Substitutions in a nanobody against a four helix bundle protein

The target was a four helix bundle protein from the PVC group.

Target sequence: MPENSKKYDLEERTFEFARDVRVFVRKLKKDIPNIEDSKQLVRASGSVGANYIEANEALSKKDFIMRIKICRKEAKESVFWLKLISAEDDSSLEKERQRLLQEGI

Starting nanobody, numbered sequentially rather than by an antibody scheme: EVKLVESGGGLVQPGGSLRLSCAASGSISSFAAIGWYRQTPGKQRDLVADIKNNGGTFYGDSVKGRFTISRDNTKNTVYLQMNSLKPEDTAVYYCYGLHLFESDYWGQGTQVTVSS

Structure prediction before any mutation:
């Protein structure tokens, strides 16, 4: 089945986002700005999924909301780093950057 | 753009039932939770019920056992079945969506009045 056939499963969706970020980052040119920005992107995108898993384990509504807001913050941070990263002249890599931007938005 | 539109409110006698619907104009797949809050004049909005993306639910203490929340993903709609209604349930009921990525979404509200 296609990986996106479970789009109503946010645990799977957030995991796939983090995985796809890692694939994208491995293809980037390794200049100093891209290396530093990629470290932040990898951390933030993984944190979205990790905090969503924690949210699903929450015992109270208040704790659930707190964890979801952390996920929201980390997703916005992921978008920020994606906007800073340069795919330069690689058009397929630029397409992937734009797709990941849309997913994080 | 996602909009939340409530329906199903009205006037009912104590002990009666109503079913509220909240229809989303777009996909509800990015909502971590969607459900209802209610507000009486002069008071803050209180959680009535919501349903999480994974199917788990929260209910306010005053409605447990009487109200049931459910979701139909194919219709992008969340339902609140309200049974054994009491005058204390009289309020404006707002659909509310806790979005994973964007600011929260609120509906326009639907009036529920429980009076003999």
């Amino acid at each position: 089945m296609p990986e996106n056939s479970k789009k109503y499963d946010l645990e799977e969706r957030t995991f796939e986002f983090a995985r796809d970020v890692r694939v994208f980052v491995r293809k980037l040119k390794k200049d100093i700005p891209n290396i530093e920005d990629s470290k932040q992107l990898v951390r933030a995108s993984g944190s979205v999924g990790a905090n969503y898993i924690e949210a699903n384990e929450a015992l109270s509504k208040k704790d659930f909301i707190m964890r979801i807001k952390i996920c929201r913050k980390e997703a916005k941070e992921s978008v920020f780093w994606l906007k800073l990263i340069s795919a330069e002249d690689d058009s397929s890599l630029e397409k992937e950057r734009q797709r990941l931007l849309q997913e994080g938005i | 753009e996602v909009k939340l539109v409530e329906s199903g409110g009205g006037l009912v006698q104590p002990g009666g039932s109503l079913r509220l619907s909240c229809a989303a104009s777009g996909s509800i797949s990015s909502f971590a939770a969607i459900g209802w809050y209610r507000q009486t004049p002069g008071k803050q909005r209180d959680l009535v019920a919501d349903i999480k993306n994974n199917g788990g639910t929260f209910y306010g203490d005053s409605v447990k056992g009487r109200f049931t929340i459910s979701r139909d993903n194919t219709k992008n709609t969340v339902y609140l079945q309200m049974n054994s209604l009491k005058p204390e349930d009289t309020a404006v009921y707002y659909c509310y969506g806790l979005h994973l990525f964007e600011s929260d979404y609120w509906g326009q509200g639907t009036q529920v009045t429980v009076s003999s």

All structures and outcomes here were computed, not measured.

The first mutant combined D50P and L98I. In the binder, CDR2 residue D50 formed a salt bridge with target K61, and CDR3 residue L98 lay against target F64, I65 and I68. The mutant was annotated as lowering predicted affinity, and the parent stayed. It could not be placed reliably on the target. Proline removes the charge and constrains the backbone, while isoleucine branches closer to the main chain; either could have hurt.

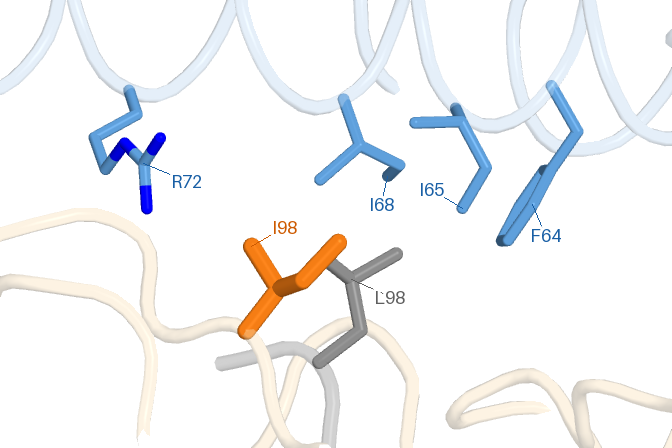
L98I beside target F64, I65, I68 and R72, with old side chains gray, new ones orange and target residues blue in all close-ups. The close-ups each come from a single predicted structure, whose polar contacts are dashed; the text follows the consensus of the predictions, so the two can differ.

Next came A32M and L100K. A32 in CDR1 touched target F64 and I68, and L100 in CDR3 touched target L10, I68 and C71. With both applied, predicted binding fell sharply, so the parent was kept. No dependable pose emerged. Methionine may have crowded a small space, or lysine may have brought charge into a nonpolar one.

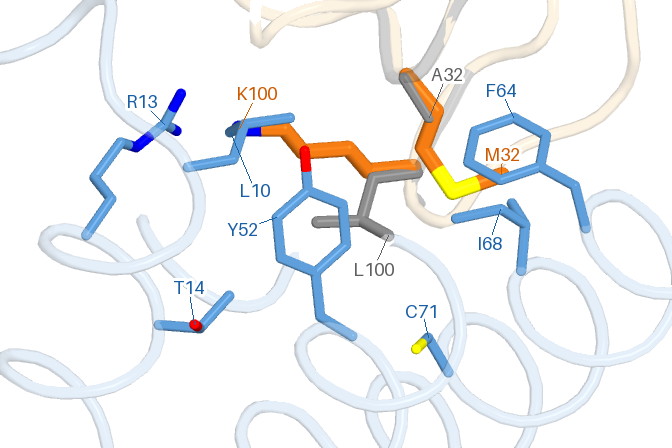
A32M and L100K overlaid on the parent's pose, near target L10, Y52, F64, I68 and C71.

L100R and F101L were evaluated together, changing the same leucine and its CDR3 neighbor, which rested on target A75 and I105. This mutant was predicted to bind far more weakly than the parent and was dropped. Its position was uncertain. A positive charge at 100 was again suspect, though losing the ring at 101 could also have mattered.

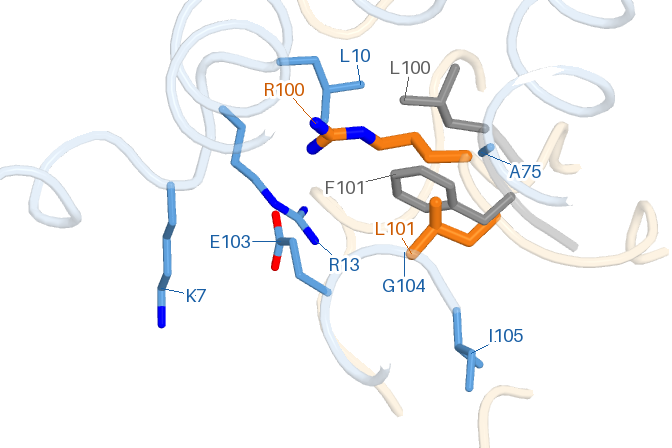
L100R and F101L overlaid on the parent's pose, near target L10, R13, A75 and I105.

F101W and E102D altered that ring and the next CDR3 residue, whose backbone hydrogen-bonded to target R72. The pair was annotated as greatly enhancing predicted affinity and became the parent. W101 retained target A75 and I105 and reached V48 and G104, while D102 kept the backbone bond. Binder S29 also gained contacts with target K7 and R13. Broader nonpolar coverage by the indole was a plausible cause, although it was not tested alone.

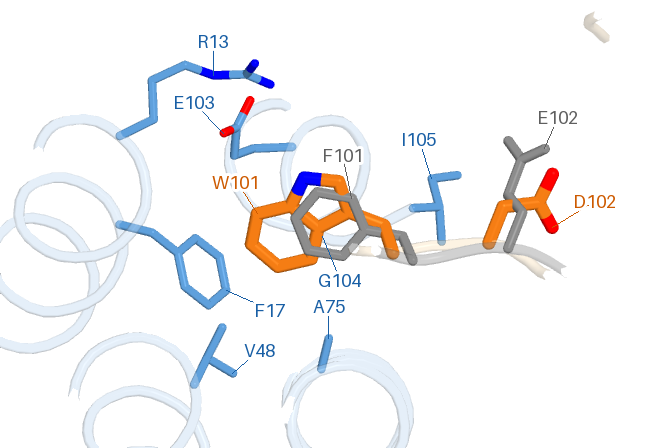
F101W and E102D with target V48, A75, G104 and I105.

L98Q and L100F replaced the leucines facing the target's F64 and L10 patches, respectively. Applying them sent predicted binding steeply down, and the parent stood. The model found no convincing arrangement. Glutamine may have been too polar for its site, or phenylalanine too bulky.

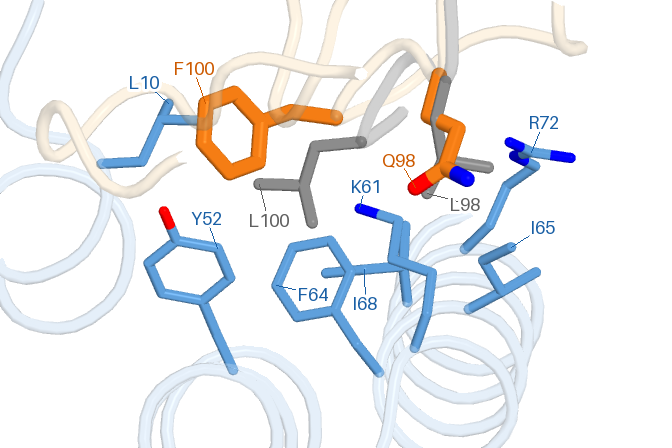
L98Q and L100F overlaid on the parent's pose, near target L10, Y52, F64, I65 and I68.

N53T was evaluated with L98Y. N53 in CDR2 hydrogen-bonded to the backbone of target Y8 and L10, while L98 covered the F64 patch. Binding was computed to be much weaker than the parent's, and neither substitution was kept. The pose was unresolved. Threonine may have been too short to replace the amide's bonds, or tyrosine too large for the leucine's space.

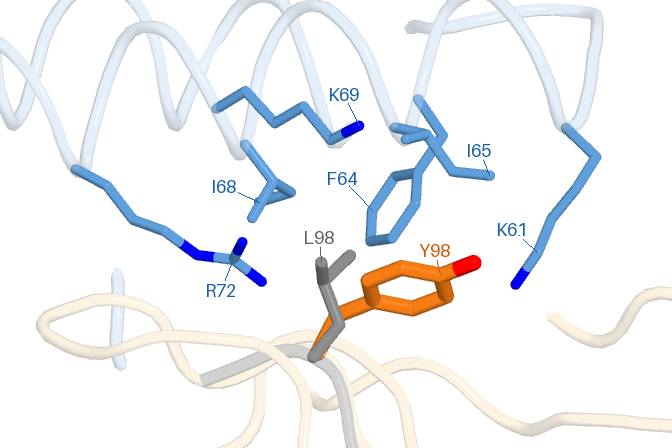
L98Y with target K61, F64, I65, I68 and R72.

W101Y and D104Q changed the tryptophan spanning target V48, A75, G104 and I105, and the CDR3 aspartate paired with target R72. The mutant was annotated as strongly lowering predicted affinity and was set aside. Y101 held only A75, Q104 merely grazed target K69, and binder H99 lost its backbone bond to R72. Reduced nonpolar coverage and the missing salt bridge probably outweighed small gains elsewhere.

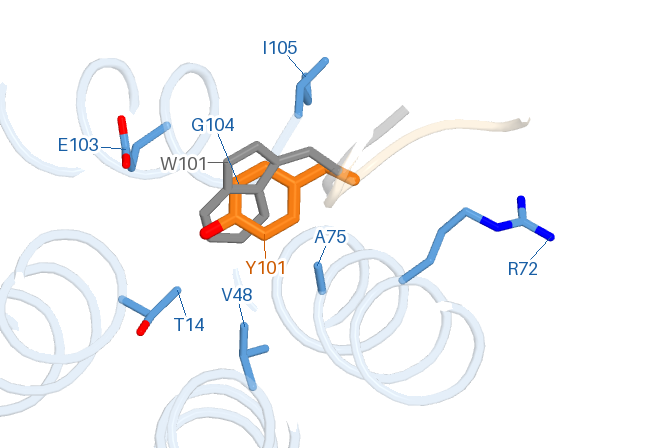
W101Y with target V48, A75, G104 and I105.

The next mutant carried L100I and S103G. L100 sat among target L10, I68 and C71, whereas S103 in CDR3 only skimmed R72. With these applied, predicted binding rose, and the mutant became the parent. I100 exchanged I68 for target Y52, and G103 remained marginal. Binder W101 gained a hydrogen bond to the backbone of target E103, while binder D102 lost its bond to R72. The different branching or glycine's flexibility may have reseated the loop.

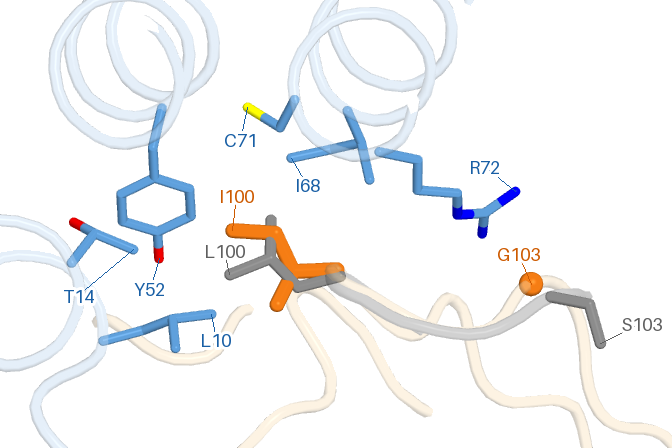
L100I and S103G with target L10, Y52, I68, C71 and R72.

N54L and L98H were then evaluated. N54 in CDR2 lay at the fringe of target Y52 and N56, and L98 still faced the F64 patch. This mutant was expected to bind far more weakly, leaving the parent in place. It had no trustworthy pose. Every mutant replacing L98 had lost its pose, suggesting a need for leucine's shape, though each also carried another substitution.

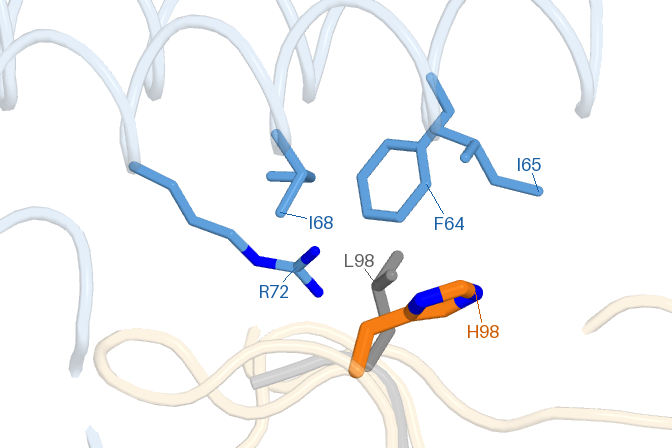
L98H overlaid on the parent's pose, near target F64, I65, I68 and R72.

S30K came with W101F. S30 in CDR1 hydrogen-bonded to target R13, and W101 by now touched target F17, V48, A75 and E103 through I105. The pair was annotated as enhancing predicted affinity and was carried forward. K30 lay along target R13 and E103 and hydrogen-bonded to the backbone of Q102, E103 and I105. F101 gave up F17 and the bond to E103 but held the remaining contacts. The lysine's bonds may have outweighed both those losses and repulsion from R13.

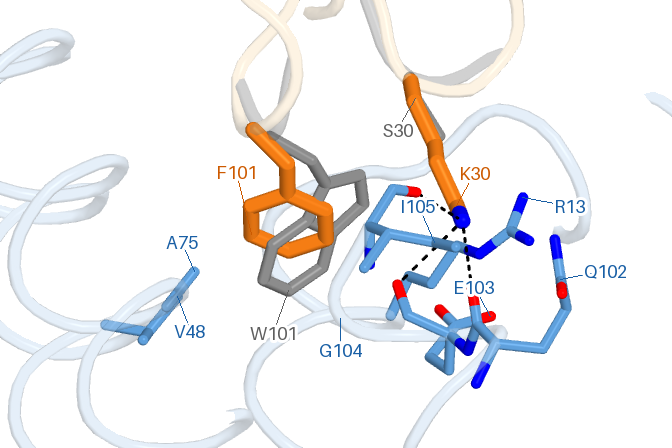
S30K and W101F with target R13, V48, A75, Q102, E103 and I105.

K30S and G103P removed that lysine and a glycine whose backbone now bonded to target R72. When they were applied, predicted binding went down, so the parent remained. S30 bonded only to target R13, P103 scarcely reached R72, and binder F101 lost target V48 and E103. Losing the lysine's reach or stiffening CDR3 could explain the decline.

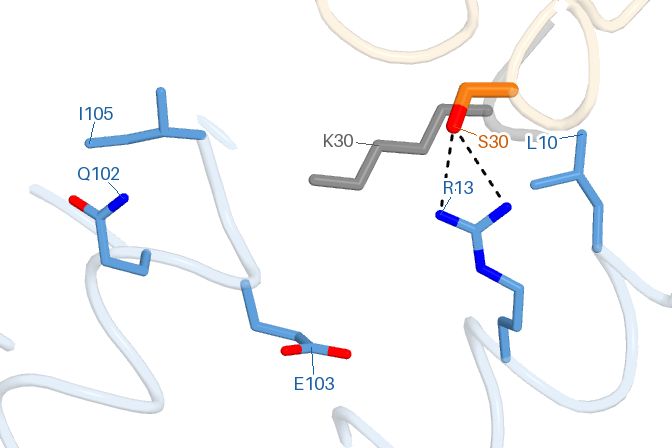
K30S with target R13, Q102, E103 and I105.

N53Y and D104E were evaluated next, replacing the asparagine bonded to the target backbone at Y8 and L10 and the aspartate paired with R72. Modelled binding was far weaker than the parent's, and the mutant was discarded. No reliable complex was obtained. Tyrosine probably could not mimic the compact amide, and glutamate, despite keeping the charge, may have been too long.

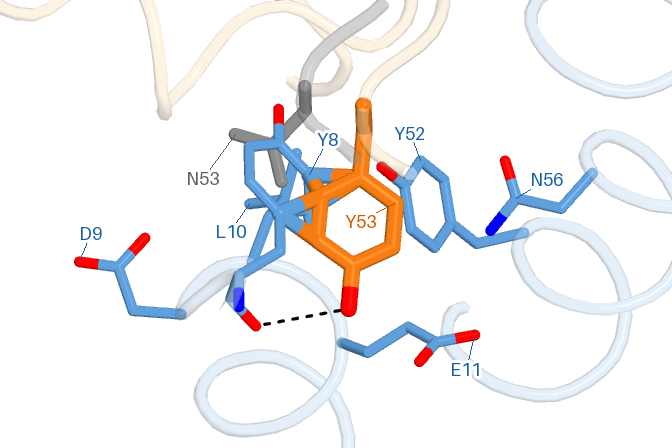
N53Y with target Y8, D9, L10 and Y52.

I100L and G103S restored the starting residues where isoleucine touched target L10, Y52 and C71 and glycine bonded to R72. The reversal was annotated as lowering predicted affinity and was not kept. L100 added target I68, but S103 lost the backbone bond, and binder F101 slipped from target V48 and E103. This again favored the isoleucine and glycine pair, perhaps for positioning the ring at 101.

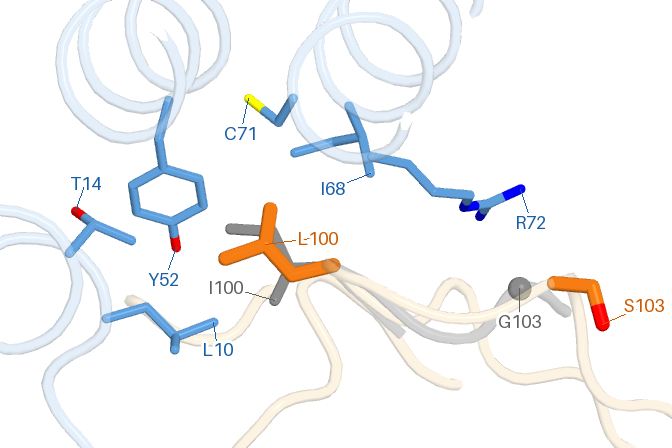
I100L and G103S with target L10, Y52, I68, C71 and R72.

S29A and F31V both lay in CDR1. S29 touched target Y8 and hydrogen-bonded to R13, while F31 only brushed L10. Applying them raised predicted binding, giving a new parent. Neither new residue made substantial contact. Elsewhere, binder I28 met target K7, binder D50 settled against K61 and binder K52 bonded to the backbone of N56, while L98 lost target I65. The benefit seemed indirect, and the contacts did not fully explain it.

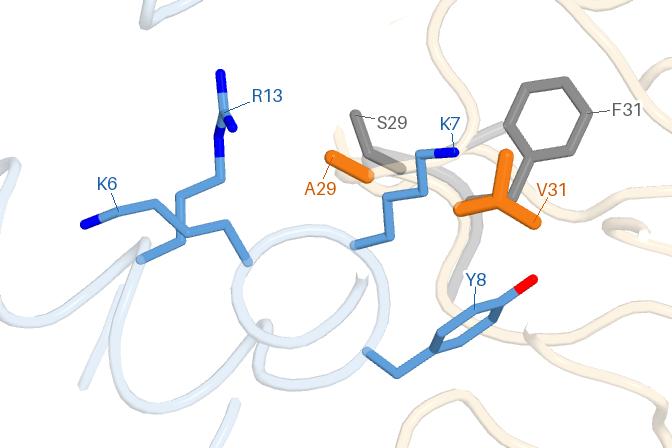
S29A and F31V with target K6, K7, Y8 and R13.

I28L and D50T were evaluated together. I28 in CDR1 leaned on target K7, and D50 held its salt bridge to K61. The mutant was predicted to bind more weakly, and the parent was retained. L28 only grazed target Y8, and T50 offered K61 a neutral hydrogen bond. Binder N53 and R71 lost contact with Y8, and N53 its bond to K7. Either the lost charge pair or this loosening could have been responsible.

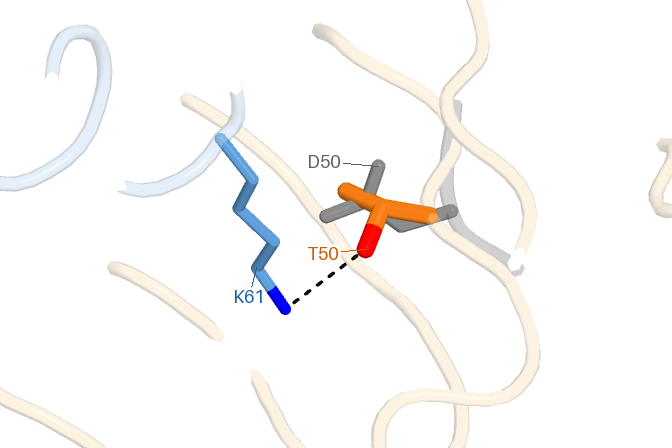
D50T with target K61.

K30S was paired with G103S, changing the lysine bonded to the target backbone around E103 and the glycine bonded to R72. The mutant was annotated as greatly lowering predicted affinity and was dropped. S30 reached only target R13, S103 hardly met R72, and binder F101 lost target V48. Backbone bonds from binder I100 and D102 to R72 apparently did not compensate. The result supported keeping K30 and G103, without separating their effects.

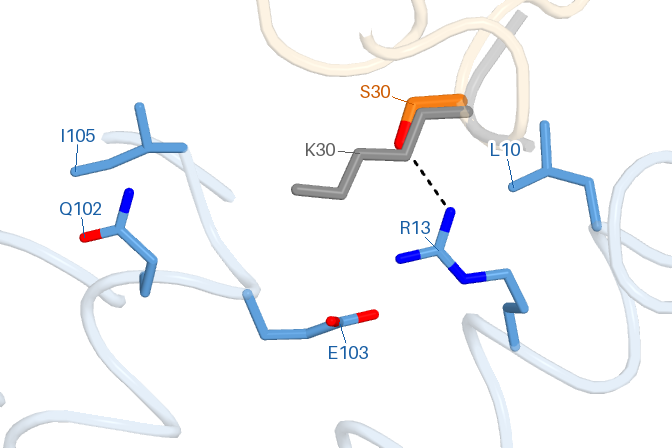
K30S with target L10, R13, Q102, E103 and I105.

The best design was the parent produced by S29A and F31V, which also carried S30K, L100I, E102D and S103G. It had a confidently modelled interface and was predicted to bind far more strongly than the start.

Final sequence: EVKLVESGGGLVQPGGSLRLSCAASGSIAKVAAIGWYRQTPGKQRDLVADIKNNGGTFYGDSVKGRFTISRDNTKNTVYLQMNSLKPEDTAVYYCYGLHIFDGDYWGQGTQVTVSS

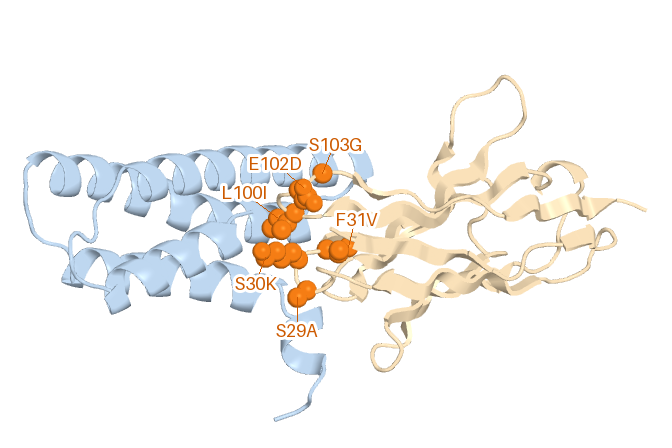
The whole final complex, with the target pale blue, the binder pale orange and side chains differing from the start as orange spheres.

The predictions favored a nonpolar CDR3 core: leucine at 98 beside a small A32 against target F64 and I68, isoleucine at 100 against L10, Y52 and C71, and phenylalanine or tryptophan at 101 over V48, A75, G104 and I105. Around it, they favored aspartates at 50 and 104 for target K61 and R72, asparagine at 53 for the backbone near L10, and lysine at 30 for the backbone around E103. They also favored glycine at 103, isoleucine at 28, and the smaller alanine and valine at 29 and 31.

They disfavored mutants that replaced L98 or N53, put positive charge or a ring at 100, placed leucine or tyrosine at 101, or removed either salt bridge. Because substitutions always came in pairs, these preferences for individual positions remained inferences.